Reading the interface of a minibinder against a nematode lipid-binding protein

The surface covered by the binder was made up of one face of a long helix and the exposed edge of a neighbouring β-strand, with hydrophobic side chains between them and basic ones along the margins. It belonged to a lipid-binding serum glycoprotein N-terminal domain-containing protein from Strongyloidea, possibly just one domain of it. All structures and binding outcomes here were predicted by computation, and none was measured.

Target sequence: MNNGVHFSIKGAQFGASIKGRLEIGKKIRIARMSGEIKAKSESVNLDVKLVWNDFKFIPTVNMDSNVRVDFTHHLKPLKFLRKEIQKIVTSKVNSEVAKKITEAIEQQVNPRLQKLKEKMISMGYKEYDMEWTVQNNILRVVVKPKR

Starting binder: DYTITTDNATMTISRDRDEDGDEVLRAKIKPKRKDSAEDYIEGLRLAIDFIFEAVEEGLPENIEIEIQ

The 68-residue binder laid its helix against the target's helix and paired its last strand with the target's edge strand. Below, residues numbered above 68 belong to the target, and the rest belong to the binder unless stated otherwise. Each mutant was made from the running best and compared with it.

1. With P60N, predicted affinity rose. The proline, at the start of the binder's last strand, had made no lasting contact, and the asparagine only grazed the target's P145 and K146. Elsewhere, D35 settled against the target's A12, while L44 left W132. Such light contacts hardly explained the gain, though removing proline may have freed the backbone where the strand began. P60N was carried forward.

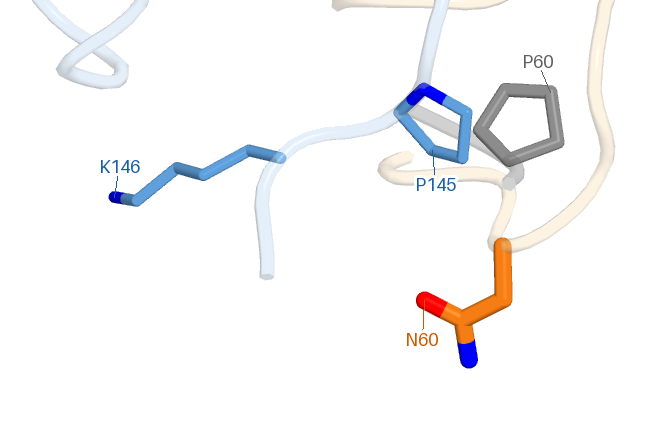
P60N beside the target's P145 and K146, with the old side chain in gray, the new one in orange and target residues in blue. Only one of the repeated predictions is pictured each time, with dashes for its possible hydrogen bonds; a bond that most other predictions lack is treated as absent in the text.

2. V55G was predicted to weaken binding. Near the end of the binder's helix, the valine had nestled among the target's M120, M123 and Y125, whereas glycine merely brushed K119 and M123. I41 also lost touch with I105. Glycine probably left a hydrophobic hollow unfilled and loosened the helix as well.

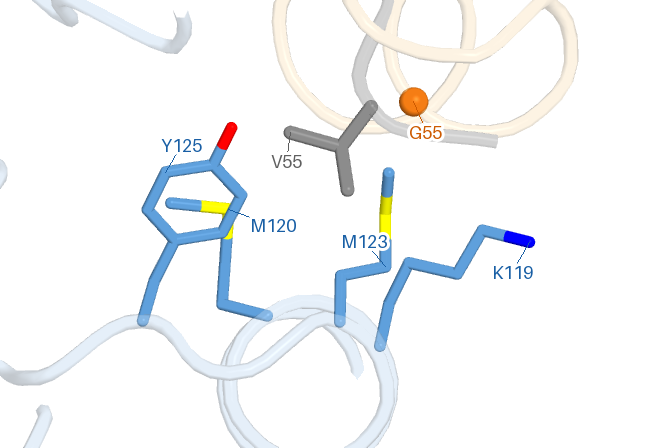
V55G with the target's K119, M120, M123 and Y125.

3. Predicted affinity was lower with D49Y. The aspartate, in the middle of the helix, had formed a salt bridge with the target's R112, and the tyrosine found no steady partner. R45 lost its own contact with R112, and several hydrophobic contacts were reshuffled. Since those two arginines lay close together, the acid may have been easing their repulsion.

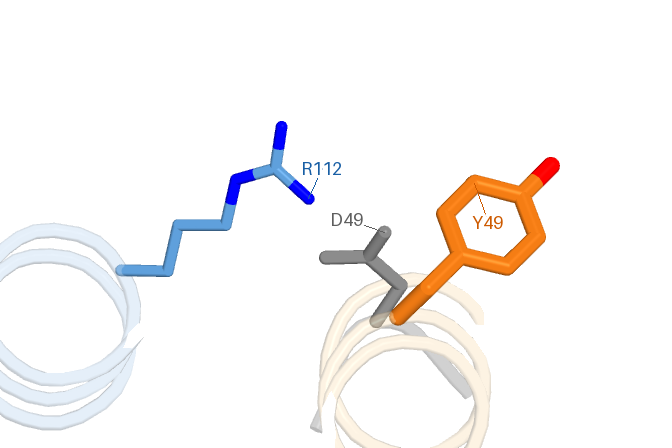
D49Y and the target's R112.

4. R33W+E61I+I63S was expected to reduce affinity sharply, and the mutant could not be placed on the target with confidence. R33, in a loop, had had no regular partner, and E61 had only skimmed V143 and P145. I63, however, had rested against V143 and hydrogen-bonded to its backbone. Serine there would remove nonpolar surface and favor a strand less, a plausible cause that could not be separated from the other two replacements.

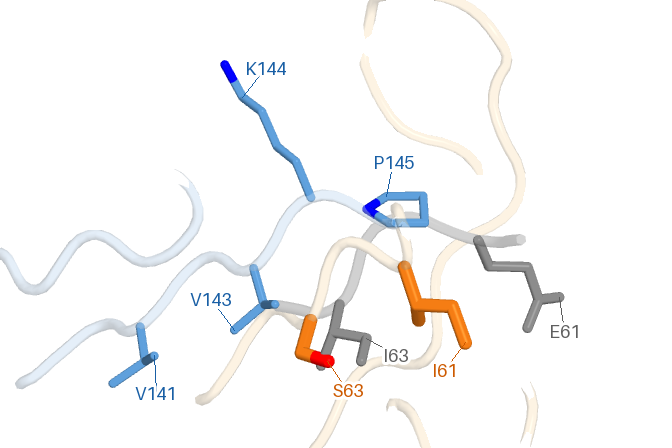
I63S and E61I laid onto the earlier design's pose, with the target's V141, V143, K144 and P145.

5. D35I made the modelled interaction much weaker, leaving no reliable bound arrangement. The aspartate had sat in the loop leading into the helix, touching the target's A12. That single contact did not account for so large an effect. Aspartate often stabilizes turns and helix starts, so the β-branched isoleucine may have disturbed the binder's own shape.

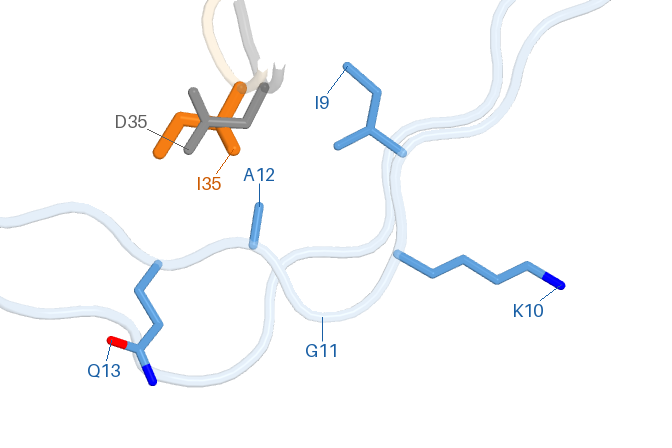
D35I near the target's I9, K10, G11, A12 and Q13.

6. E66D was expected to enhance affinity. In the running best, this strand glutamate had lain against the target's I138 and R140. The aspartate kept I138 and made a salt bridge with R140. In addition, I65 gained contact with V141, L59 hydrogen-bonded through its backbone to Y125, and L44 returned to W132, although V55 lost M123. The shorter acid apparently met the arginine while letting the strand sit more snugly, and it was kept.

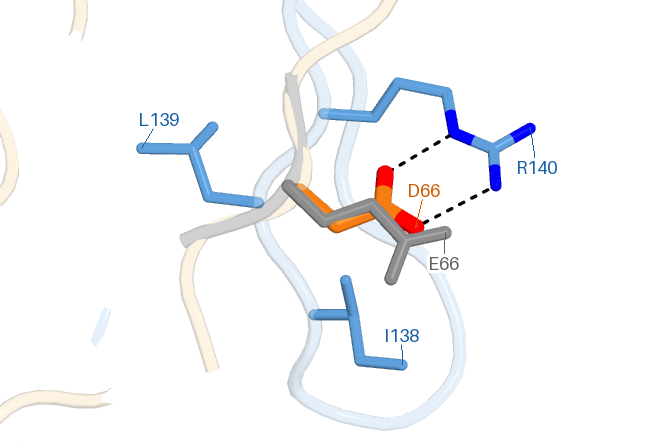
E66D with the target's I138, L139 and R140.

7. Predicted affinity fell with I51V. From the binder's helix, the isoleucine had reached both L116 on the target's helix and V143 on its strand. Valine, one carbon smaller, reached only L116. Contacts from Y40 to L139, I41 to A104 and R45 to Q108 also went, while Y40 picked up the target's I9. The position seemed to need enough length to span the two target elements.

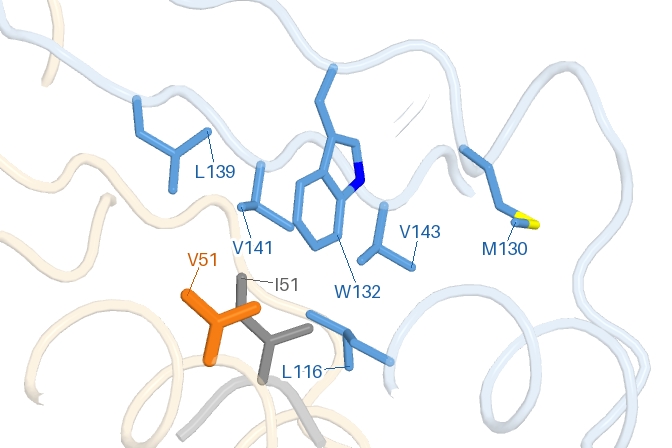
I51V among the target's L116, M130, W132, L139, V141 and V143.

8. G58K was predicted to weaken binding greatly, and no trustworthy complex emerged. The glycine, in the loop between helix and last strand, had been in glancing contact with the target's M123, Y125 and R147. Lysine may have crowded that corner, brought a like charge toward R147, or resisted a backbone turn that glycine adopts easily.

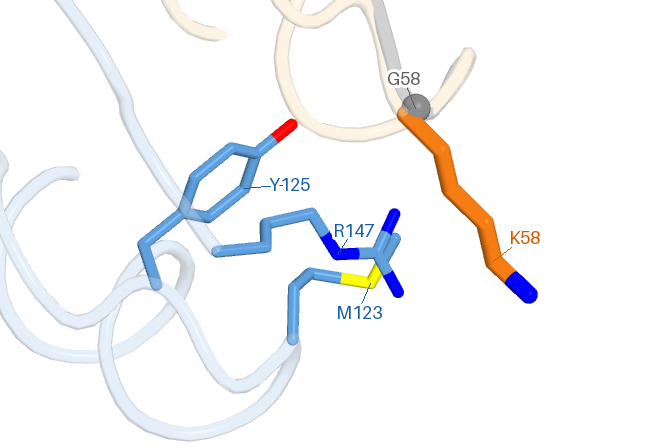
G58K laid onto the earlier design's pose, with the target's M123, Y125 and R147.

9. For I41E, predicted affinity was far lower. The isoleucine, early in the helix, had covered the target's A104 and I105, while the glutamate made only a faint contact with Q108. Nearby, A37 lost I101, Y40 lost L139 and R45 lost its hydrogen bond to Q108, although I51 gained M130. A carboxylate is costly to bury against nonpolar side chains, which probably loosened this end of the helix.

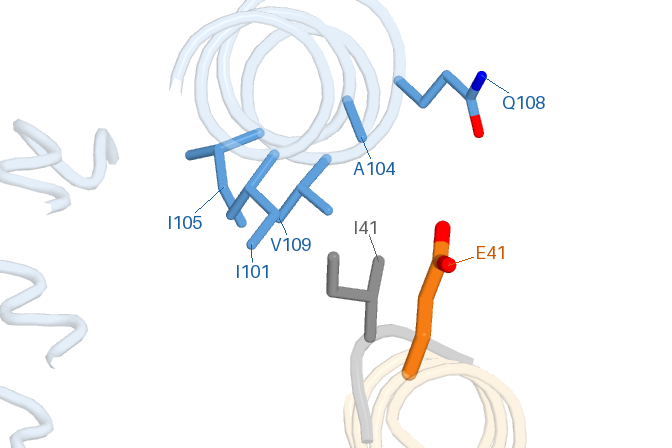
I41E facing the target's I101, A104, I105, Q108 and V109.

10. The modelled interaction got stronger with F52Y+E61A+I63V. In the helix, tyrosine lay across the target's K115, L116 and K119 just as phenylalanine had. The larger change was in the strand, whose pairing slid by two residues. A61 took over the backbone hydrogen bond to V143 from position 63, and V63 now bonded to and leaned on V141. Y40 exchanged L139 for the target's I9, V55 gained L116, N60 replaced N62 against K144, and L59 lost its bond to Y125. The new register may have fitted better, but no single replacement could be credited. All three were carried forward.

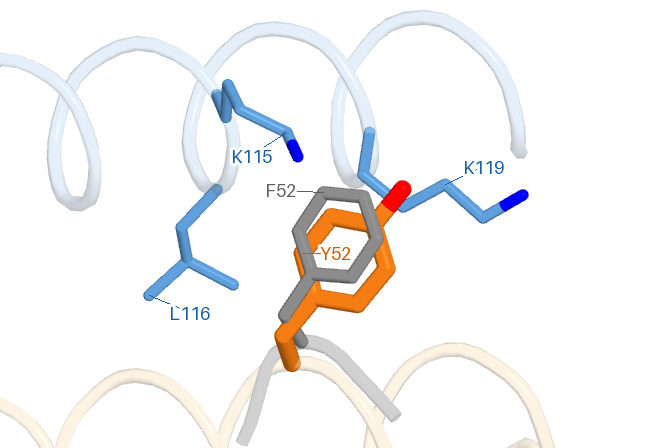
F52Y against the target's K115, L116 and K119.

11. I48E was expected to reduce affinity. At the centre of the helix, the isoleucine had pressed against the target's R112 and L113. Glutamate retained both and added V109, yet formed no salt bridge with the arginine. The extra contact presumably did not repay the cost of placing a charge among hydrophobic residues.

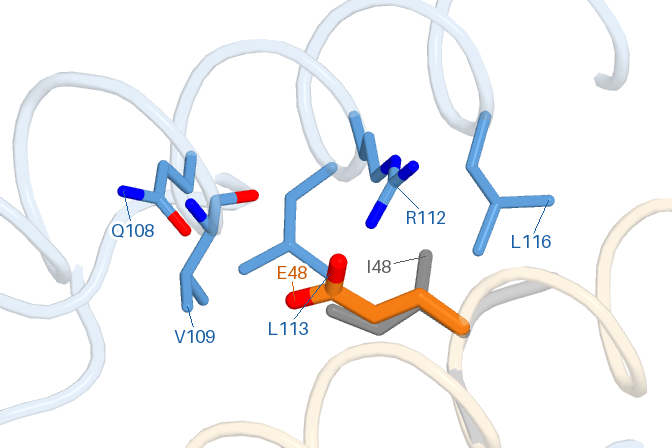
I48E with the target's Q108, V109, R112, L113 and L116.

12. Predicted affinity fell steeply with I48V+D49P+I51A, which yielded no credible docked structure. The original residues had supplied contacts with R112 and L113, the salt bridge to R112, and the span from L116 to V143, respectively. The mutant shrank two hydrophobic side chains, removed the acid and put a proline in mid-helix. Any of these could have contributed.

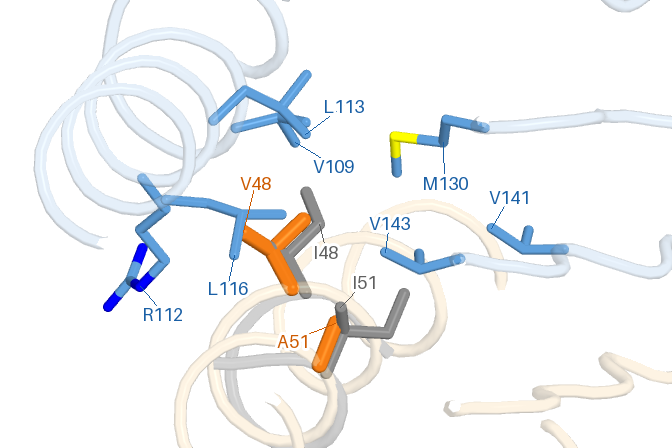
I48V and I51A with the target's V109, R112, L113, L116, M130, V141 and V143.

13. N60W+I65F+D66M was predicted to weaken binding considerably. All three replacements lay in the last strand. Tryptophan contacted Y128 and V143 where asparagine had touched K144, phenylalanine preserved the isoleucine's backbone bond and side-chain contact with L139, and methionine settled on I138, which the aspartate had by now only skirted. Meanwhile A61 lost its backbone bond to V143, I51 lost V143 and V55 lost L116. The added bulk seemed to displace existing contacts, though the responsible replacement was not isolated.

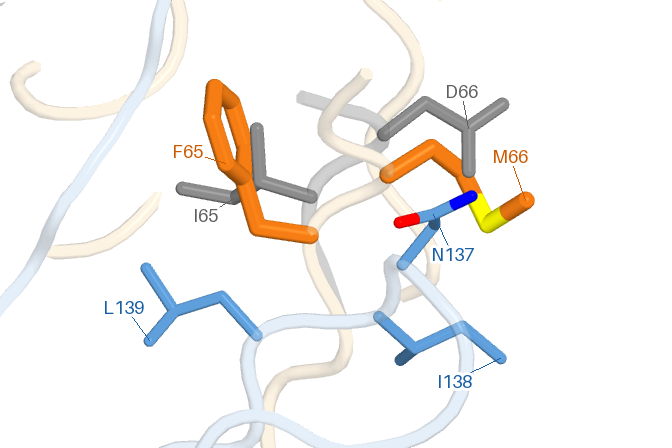
I65F and D66M beside the target's N137, I138 and L139.

14. With E56W, the modelled interaction became far weaker. At the end of the helix, the glutamate had both lain along the target's K119 and formed a salt bridge with it. Tryptophan kept the contact but could not pair the charge. The A61 backbone bond to V143 went too, as did contacts from N60 to K144 and Y40 to the target's I9. New contacts from V55, L59 and N62 evidently did not compensate, suggesting that the charge pair helped to seat the binder.

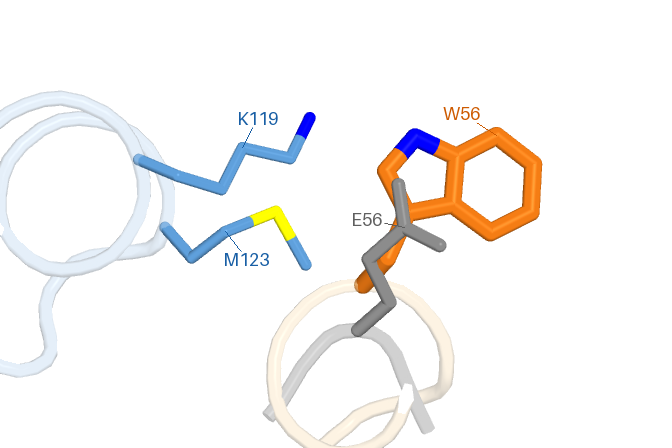
E56W with the target's K119 and M123.

15. E64Q was expected to reduce affinity by a wide margin. In the shifted register, E64 had been the strand residue lying against I138 and forming a salt bridge with R140. Glutamine, similar in size but neutral, only brushed R140, V141 and V142. A61 lost its backbone bond to V143 and I65 regained one to V141, as in the original pairing. The charge therefore appeared to help hold the strand in its new register.

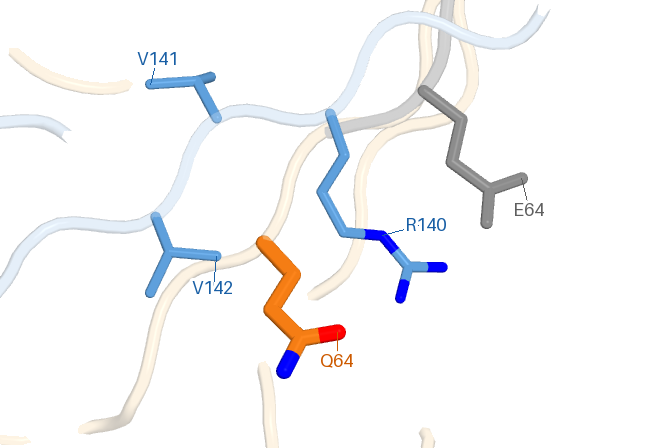
E64Q with the target's R140, V141 and V142, the old binder laid onto the new pose.

16. Predicted affinity was higher with I67L. Just past the strand, the isoleucine had touched the target's F7, V134, N137, I138 and L139. Leucine kept V134, N137 and L139, along with the backbone hydrogen bond to N137, but gave up the other two. The contacts did not explain the gain, although leucine's different branching may have fitted with less strain. I67L joined the running best.

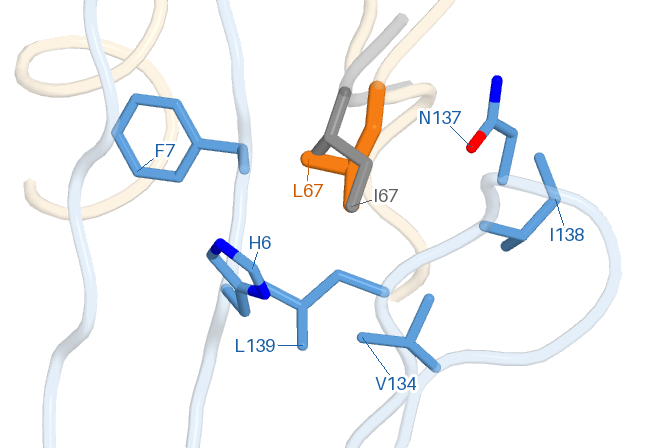
I67L among the target's H6, F7, V134, N137, I138 and L139.

17. V55N+N62G+I65K lowered predicted affinity drastically. V55 had sat against L116 and M120, while asparagine only hovered near them and their neighbours. Glycine lost the faint strand contacts of N62, and lysine lost both the backbone bond and the side-chain contact that I65 had made with L139. The binder shifted on the target, with D20 leaving K144 and joining D22 in salt bridges to R147. Putting polar groups at two hydrophobic sites was a likely cause, though glycine may also have destabilized the strand.

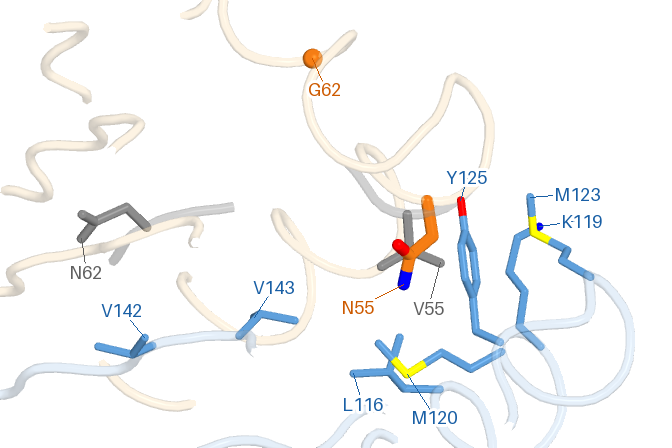
V55N and N62G with the target's L116, K119, M120, M123, Y125, V142 and V143.

The best design overall was mutant 16, carrying F52Y+N60 in place of the original F52 and P60, together with E61A+I63V+E66D+I67L. Its interface was modelled with confidence, and its predicted affinity was far higher than that of the starting binder.

Final binder: DYTITTDNATMTISRDRDEDGDEVLRAKIKPKRKDSAEDYIEGLRLAIDFIYEAVEEGLNANVEIDLQ

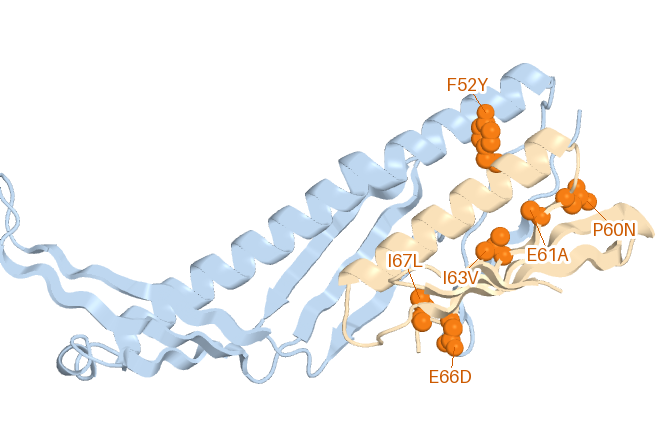
The whole final complex, with the target in pale blue, the binder in pale orange and the side chains that differ from the start as orange spheres.

Against this target, the predictions favored a continuous hydrophobic stripe on the binder's helix: I41 against A104, I48 against R112, L113 and W132, a full-length I51 reaching L116, M130 and V143, and V55 against L116 and M120. An aromatic residue at 52 lay across K115, L116 and K119 in every running best. Along the margins they favored acids, with D49 at R112, E56 at K119 and E64 beside R140. On the edge strand, the preferred model paired the backbones of A61, V63, I65 and L67 with the target's V143, V141, L139 and N137, using small or medium aliphatic side chains. The predictions argued against shrinking or charging the hydrophobic stripe, removing those acids, loading the strand with several bulky residues at once, and putting isoleucine at D35 or lysine at G58 in the loops flanking the helix.